Side-chain replacements in a minibinder against a MarR family regulator

The target is a MarR family winged helix-turn-helix transcriptional regulator from Pseudomonadota: MARSTTRHRTAIRQPTGDQPGSGDPVGMATRPPAAVPEGAAALEGYDFAQQIGYLLRRAYQRHLAIFQRLSADPHLTSVQFVTLCALHDLGPGTQTDLIRATGIDQATIRGIIERLRRRGLLAALADAGDRRKVILSLTPAGRALLSAMIPSVRRITEETLGPLNPAERMAALYTLRRMIEAGGEG

The starting binder has 70 residues: FDPEEYLKDSDLTDEEKRLFRRLLSSEKMAGVDFDSEEGKAEVRHLLAIFKLYAAQQRRLGNFRGFEDVI

This is the structural model for those sequences.
Amino acid sequence: MARSTTRHRTAIRQPTGDQPGSGDPVGMATRPPAAVPEGAAALEGYDFAQQIGYLLRRAYQRHLAIFQRLSADPHLTSVQFVTLCALHDLGPGTQTDLIRATGIDQATIRGIIERLRRRGLLAALADAGDRRKVILSLTPAGRALLSAMIPSVRRITEETLGPLNPAERMAALYTLRRMIEAGGEG
Amino acid sequence: FDPEEYLKDSDLTDEEKRLFRRLLSSEKMAGVDFDSEEGKAEVRHLLAIFKLYAAQQRRLGNFRGFEDVI
């Protein structure tokens, strides 16, 4: 069962907007801590800060901040970089191929593709065999940008992993991969 | 210190054994006293995790991310 230390959660009373009467009652004796509020019992020791969802969000936010700070291209986001890498590894392919390879949802990947196309980093051409099918490929500029990014993304990875020792690094990568594969990605 | 003592009965491939030896020689392991009981326990723990990681990397077809470990 999750642990909760949530007397802190009664922070709803933090705003003490007692502005009309600035005087507090004089001589009020110090009272013992109040009994646990009824809402605190509903949490039954749950501590959100110990939960996997919170930890994943904070770790990912740390990675994004490091990426933004160290990226060789200040206009390239982490997910745009991943999209270019996937296209490099796949070779020419469709939007559906990129969704499958990256796990980025359809609405988001469509916007990424359009932004990368406008920068001249990828090209979109109708398939010769099926005109409704758009084939995406890296341009020479896209390949050059990926090459230029490599030194910085290695530093981004090292700083993201930070002071973790090799056992911790392997455990983190291993467990995250297992979690992703349980969802059918892999 | 002899890493073969830890590797001799493992089901790791020869390449995986080479990677584990690289790991033990890495700068991140430089502070470990391999002759101490604490260092020996650390190597056993590291090997246990490495076996799991290596099995996963075999399924993925390579060790492309290993430089991020060392």
């Amino acid at each position: 069962m999750a642990r909760s230390t949530t007397r802190h959660r009664t922070a709803i009373r933090q705003p003490t907007g007692d502005q009309p009467g600035s005087g507090d009652p004089v001589g009020m004796a110090t009272r013992p801590p109040a009994a646990v509020p009824e809402g605190a019992a509903a949490l039954e020791g749950y501590d959100f800060a110990q939960q996997i969802g919170y930890l994943l969000r904070r770790a990912y936010q740390r990675h994004l901040a490091i990426f933004q700070r160290l990226s060789a291209d200040p206009h390239l986001t982490s997910v745009q970089f991943v999209t270019l890498c996937a296209l490099h590894d796949l070779g020419p392919g469709t939007q559906t191929d990129l969704i499958r390879a990256t796990g980025i949802d359809q609405a988001t990947i469509r916007g990424i593709i359009e932004r990368l196309r406008r920068r001249g980093l990828l090209a979109a051409l109708a398939d010769a065999g099926d005109r409704r099918k758009v084939i995406l490929s890296l341009t020479p500029a896209g390949r050059a940008l990926l090459s230029a990014m490599i030194p910085s993304v290695r530093r981004i990875t090292e700083e993201t992993l930070g002071p973790l020792n090799p056992a911790e690094r392997m455990a983190a990568l291993y467990t995250l991969r297992r979690m992703i594969e349980a969802g059918g990605e892999g | 210190f002899d890493p073969e003592e830890y590797l001799k009965d493992s089901d790791l491939t020869d390449e995986e054994k080479r990677l584990f030896r690289r790991l033990l020689s890495s700068e991140k392991m430089a502070g470990v006293d391999f002759d101490s009981e604490e260092g020996k326990a650390e190597v056993r723990h590291l090997l246990a995790i490495f076996k799991l990681y290596a099995a996963q990397q075999r399924r993925l077809g390579n060790f492309r991310g290993f430089e991020d470990v060392i």

The site is helical, running from Val153 to Glu181, with Pro166, Met170, Leu173 and Tyr174 forming a largely nonpolar patch among charged residues. Below, residues numbered above 70 are the target's and the rest are the binder's. All structures and changes in binding are computed, not measured. Each candidate is compared with the parent sequence, the best design so far.

The first candidate carries L52K/D68F/V69I. Leu52, in helix 3, rests on Tyr174. In helix 4, Asp68 touches Thr157 and hydrogen-bonds through its backbone to Arg169, while Val69 meets Pro166 and Met170. The predicted outcome for binding is an improvement, and this becomes the parent sequence. Lys52 keeps Tyr174, Phe68 covers Val153, Arg154 and Thr157, and Ile69 reaches Leu173 and takes over the backbone bond. Glu67 gains a salt bridge with Arg154. Added nonpolar contact may help, but no single replacement can be credited.

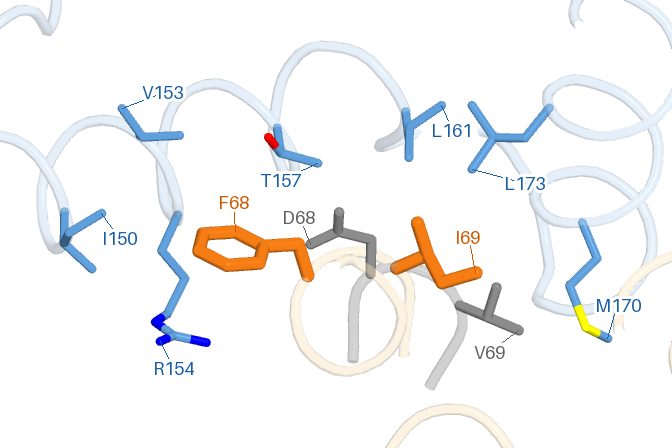
V69I and D68F near target Val153, Arg154, Thr157 and Leu173, with old side chains gray, new ones orange and target residues blue. The close-ups each come from a single predicted structure, whose polar contacts are dashed; the text counts only contacts that most of the models share.

E42K/L46T alters helix 3, where Glu42 has no lasting target contact and Leu46 touches Pro166, Ala167 and Met170. If it is applied, binding is expected to go up, so both replacements are carried forward. Lys42 also stays clear of the target, and Thr46 touches only Ala167. The contacts do not explain the gain.

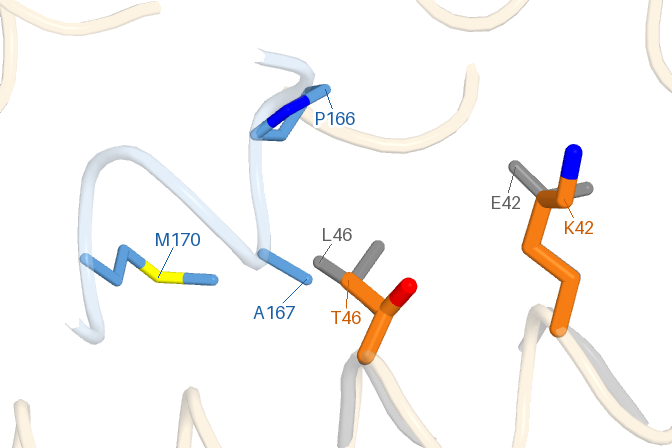
L46T and E42K with target Pro166, Ala167 and Met170.

Y53V/R64Y replaces a helix 3 tyrosine lying on Met170 and Leu173 and a helix 4 arginine paired with Asp89. The modelled outcome for engagement is a large loss, so the parent sequence stands. No reliable pose emerges. Lost ring packing and the lost charge pair are both possible causes.

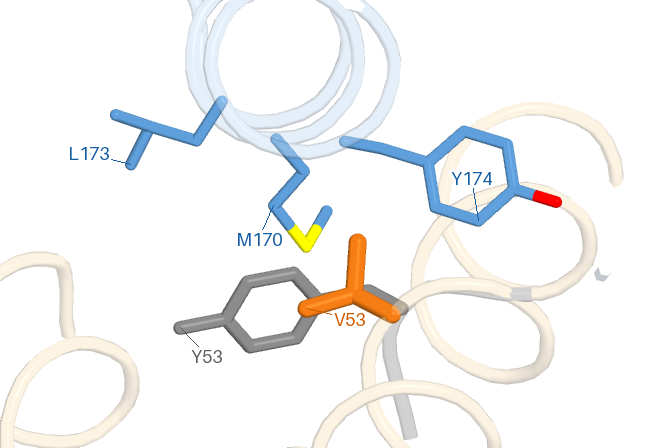
Y53V beside target Met170, Leu173 and Tyr174.

Next comes T46V/Q57F, in helix 3. Thr46 touches Ala167, while Gln57 has no persistent target contact. The predicted result is a steep decline, and the candidate is discarded. Its placement is uncertain, leaving unclear whether removing the hydroxyl or adding the ring matters.

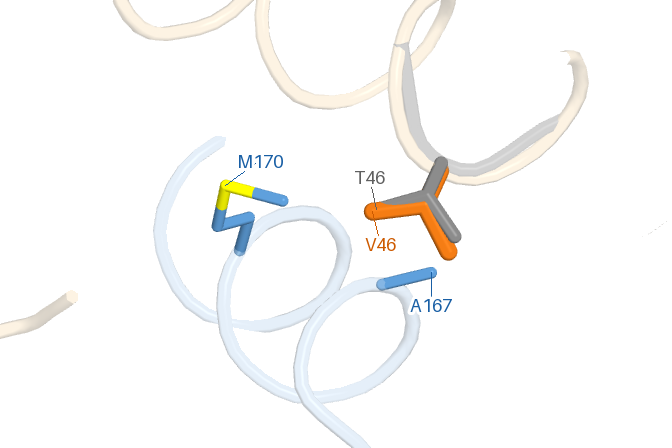
T46V, overlaid on the parent's pose, near target Ala167 and Met170.

K28E/F50S/Y53E changes a loop lysine that pairs with Glu158 and lies against Pro166 and the like-charged Arg169, along with two aromatics on Met170. Computed binding goes down sharply, and none is kept. The complex has no dependable arrangement. Glu28 could repel Glu158, and serine and glutamate are poor partners for methionine.

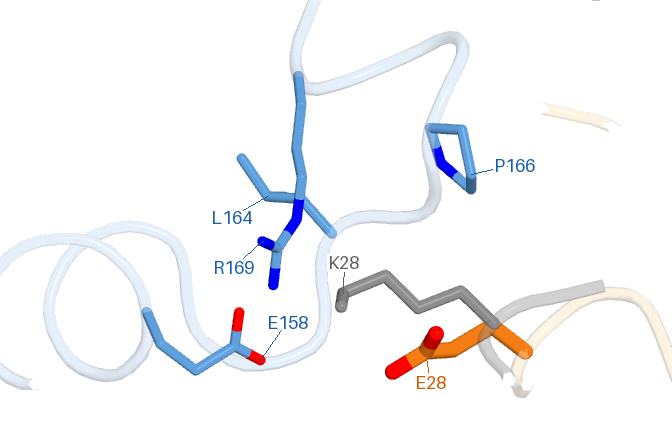
K28E, overlaid on the parent's pose, near target Glu158, Pro166 and Arg169.

In Q56R/F66Y, the outgoing Gln56 of helix 3 hydrogen-bonds to the Tyr174 backbone and lies against Tyr174 and Arg177, whereas Phe66 of helix 4 only grazes Met170. The prediction for engagement is a heavy loss, and the pair is dropped. No convincing pose is found, though an arginine next to Arg177 might be repelled.

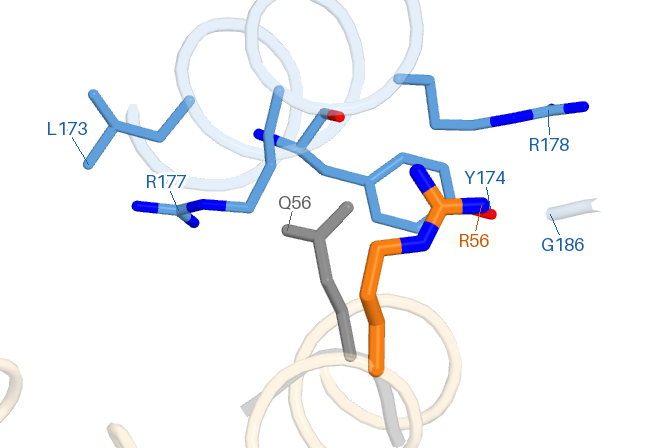
Q56R, overlaid on the parent's pose, near target Tyr174, Arg177 and Arg178.

Another candidate is I49M/Y53L/R64Y. Ile49, in helix 3, sits on Ala167, Met170 and Ala171, Tyr53 on Met170 and Leu173, and Arg64 pairs with Asp89. The expected outcome is a marked decline, leaving the parent sequence unchanged. Met49 and Leu53 both reach Tyr174, and Tyr64 and Phe68 meet Ile150. These additions apparently cannot offset the losses, which include the salt bridge and the contacts of Thr46 with Ala167 and Ile69 with Leu161.

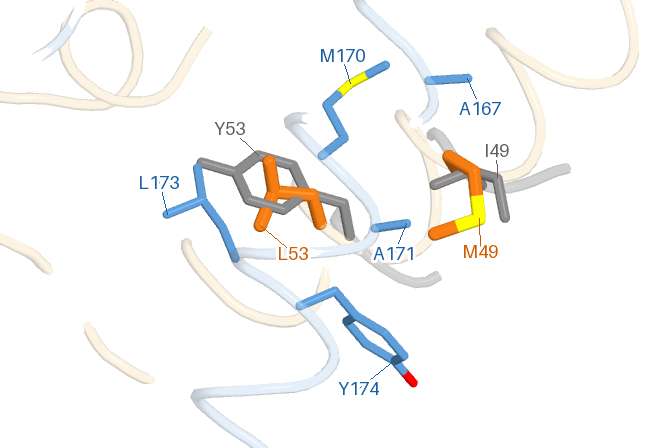
I49M and Y53L near target Met170, Ala171, Leu173 and Tyr174.

F68Y adds a hydroxyl to the ring that, in the parent, lies on Val153 and Arg154. With it, binding is predicted to go up greatly, and this becomes the parent sequence. Tyr68 lies on Arg154, Thr157 and Leu161 and bonds through its backbone to Arg169. Tyr53 gains Tyr174, while Ile69 trades Leu161 and Leu173 for Pro166 and Arg169. The more polar ring may seat helix 4 better on this partly polar surface, although no hydrogen bond from the hydroxyl is evident.

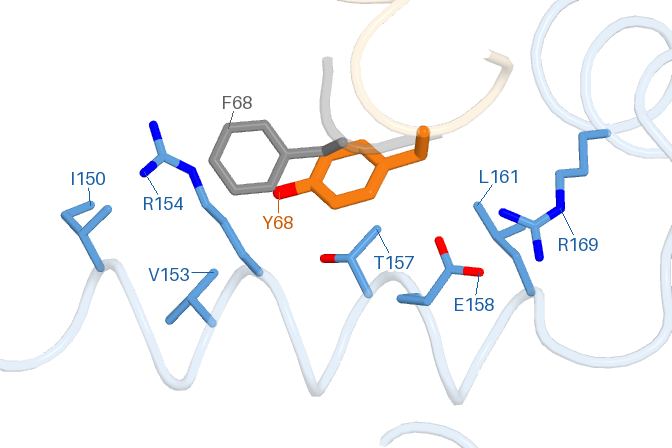
F68Y near target Val153, Arg154, Thr157, Leu161 and Arg169.

Y53H/I69Q replaces the tyrosine spanning Met170, Leu173 and Tyr174 and the isoleucine on Pro166, Arg169 and Met170. The computed outcome is a large loss, and neither is retained. The binder cannot be placed with confidence, perhaps because both newcomers bring polar atoms against Met170.

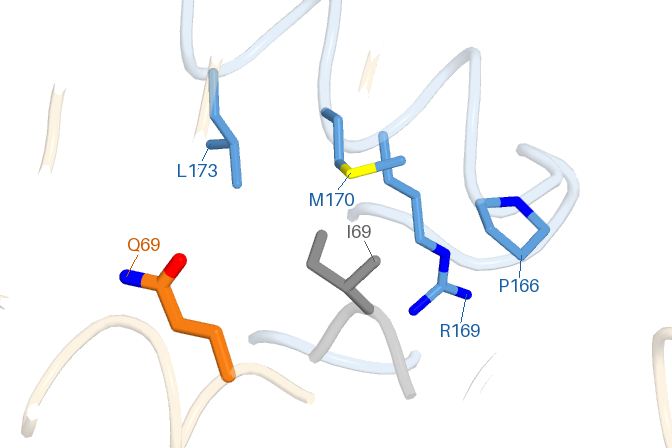
I69Q, overlaid on the parent's pose, near target Pro166, Arg169 and Met170.

A single change is made to that same tyrosine: Y53I. The predicted outcome is a severe decline, so Tyr53 stays. Again no reliable pose results. Nonpolar character alone seems insufficient. A need for tyrosine's long, flat side chain would also fit the valine, leucine, glutamate and histidine candidates.

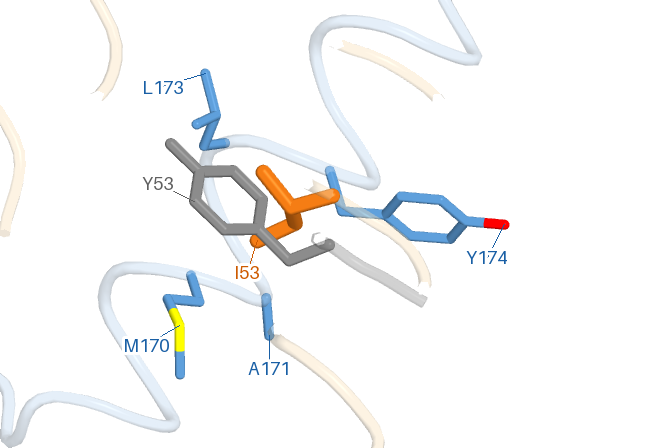
Y53I beside target Met170, Leu173 and Tyr174.

M29L/L60Y changes the loop methionine on Pro166 and the helix 3 leucine on Arg177. If it is applied, modelled binding falls steeply, and it is set aside. The pose is uncertain, so a poor fit could lie at either position.

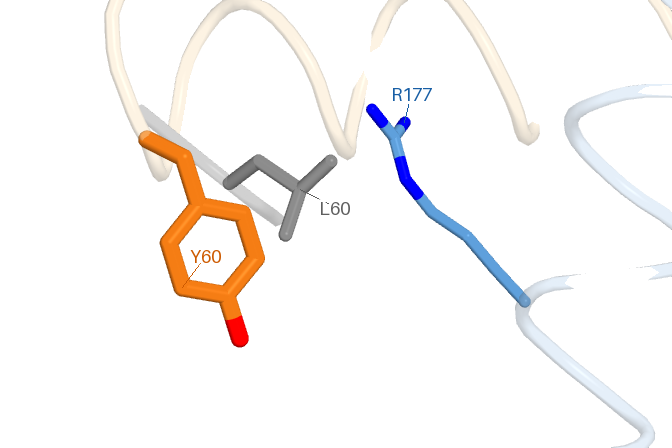
L60Y beside target Arg177.

L19Y/L60I/Y68F involves Leu19 of helix 2, which has no stable target contact, Leu60 on Arg177, and Tyr68 on Arg154, Thr157 and Leu161. The expected outcome for engagement is a major loss, and the parent sequence remains. Tyr19 makes no steady contact and Ile60 keeps Arg177. Phe68 shifts toward Val153, giving up Leu161 and the backbone bond, and Ile69 leaves Pro166. Undoing F68Y plausibly explains much of this, though the other replacements may contribute.

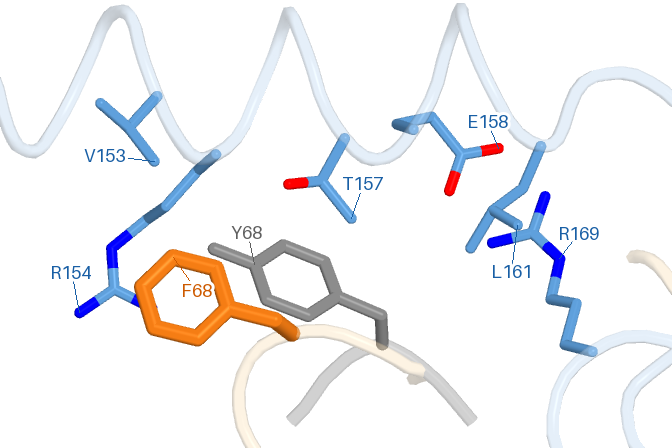
Y68F near target Val153, Arg154, Thr157, Leu161 and Arg169.

The next replacements are F50Y/I69G. Phe50, in helix 3, touches Met170, and Ile69 touches Pro166, Arg169 and Met170. The prediction is a sharp decline, and both are rejected. No trustworthy pose appears. Glycine removes a packing side chain and may loosen the helix, but its effect cannot be separated from that of Tyr50.

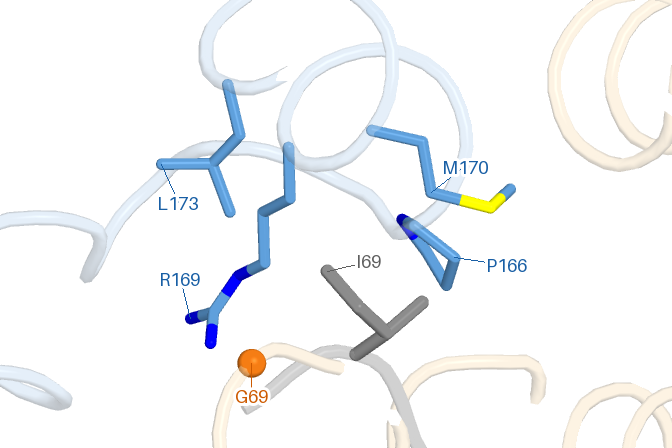
I69G, overlaid on the parent's pose, near target Pro166, Arg169 and Met170.

Q56F replaces the glutamine that bonds to the Tyr174 backbone and rests against Arg177. Binding is computed to go down substantially, so Gln56 stays. Phe56 touches Tyr174, Arg177 and Glu181 but cannot make the hydrogen bond. Tyr53 also loses Leu173, Leu60 loses Arg177, and the salt bridge from Glu67 to Arg154 breaks. Together with the arginine candidate, this suggests a preference for a modest, neutral hydrogen-bonding group.

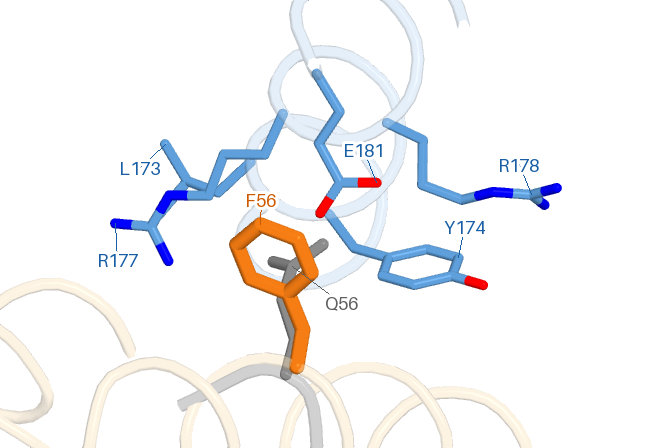
Q56F near target Tyr174, Arg177 and Glu181.

T46I enlarges the threonine that touches only Ala167. Its predicted outcome is a large loss, and Thr46 is kept. Ile46 reaches Pro166, Ala167 and Met170, as leucine did, and Arg64 pairs with Asp89, but Tyr53 loses Tyr174. Since the leucine and similarly sized valine designs also trail threonine, albeit with other differences, the hydroxyl may matter as well as size.

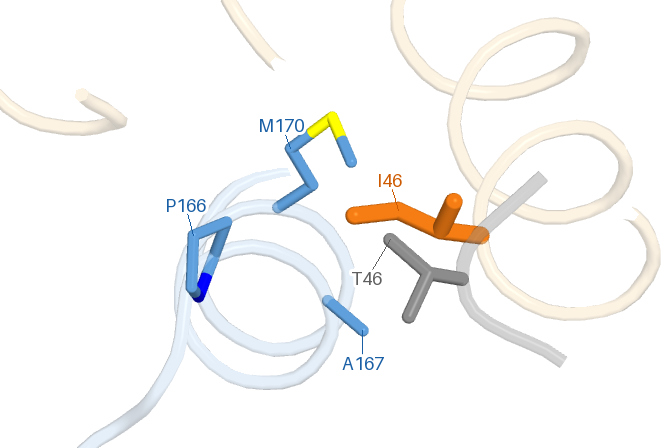
T46I beside target Pro166, Ala167 and Met170.

I49V shortens the isoleucine on Met170 and Ala171. The modelled outcome is a decline, and the parent sequence holds. Val49 keeps the same partners, but Tyr53 loses Leu173 and Tyr174. Isoleucine's extra carbon may help position the neighboring ring.

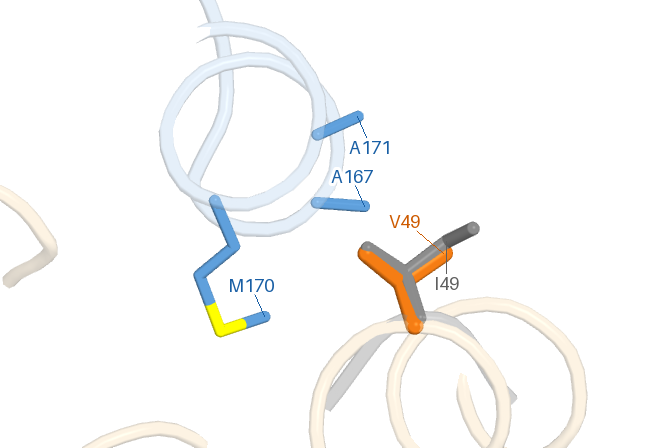
I49V beside target Ala167, Met170 and Ala171.

The best design is the F68Y candidate, which differs from the start by E42K/L46T/L52K/D68Y/V69I. It is predicted to bind far better than the start, with a confidently modelled interface: FDPEEYLKDSDLTDEEKRLFRRLLSSEKMAGVDFDSEEGKAKVRHTLAIFKKYAAQQRRLGNFRGFEYII

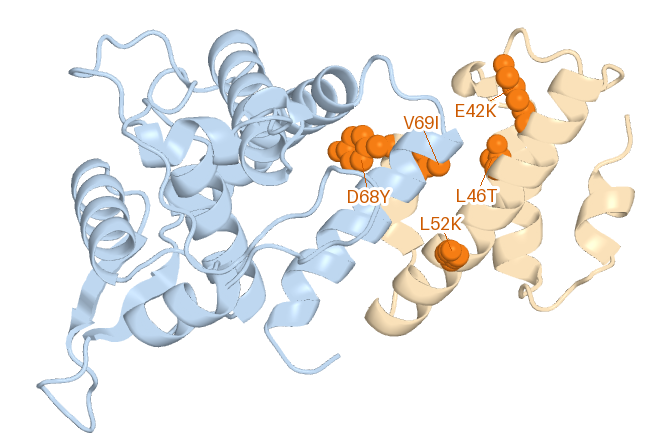
The final complex, with the target pale blue, the binder pale orange and side chains that differ from the start as orange spheres.

The predictions favor nonpolar cover for the target's Pro166 and Met170, supplied by binder residues Leu23, Met29, Ile49, Phe50 and Ile69, with Tyr53 spanning Met170, Leu173 and Tyr174. Single replacements give the clearest guidance: tyrosine at 53 and 68, glutamine at 56 for the Tyr174 backbone, threonine at 46 beside Ala167, and isoleucine at 49. Around this core, Lys28, Arg59 and Glu67 complement target Glu158, Glu181 and Arg154, though none is tested alone. The predictions disfavor aliphatic residues at 53, phenylalanine at 56 or 68, isoleucine at 46 and shortening at 49. On this target, touching more residues is no guarantee of better predicted binding.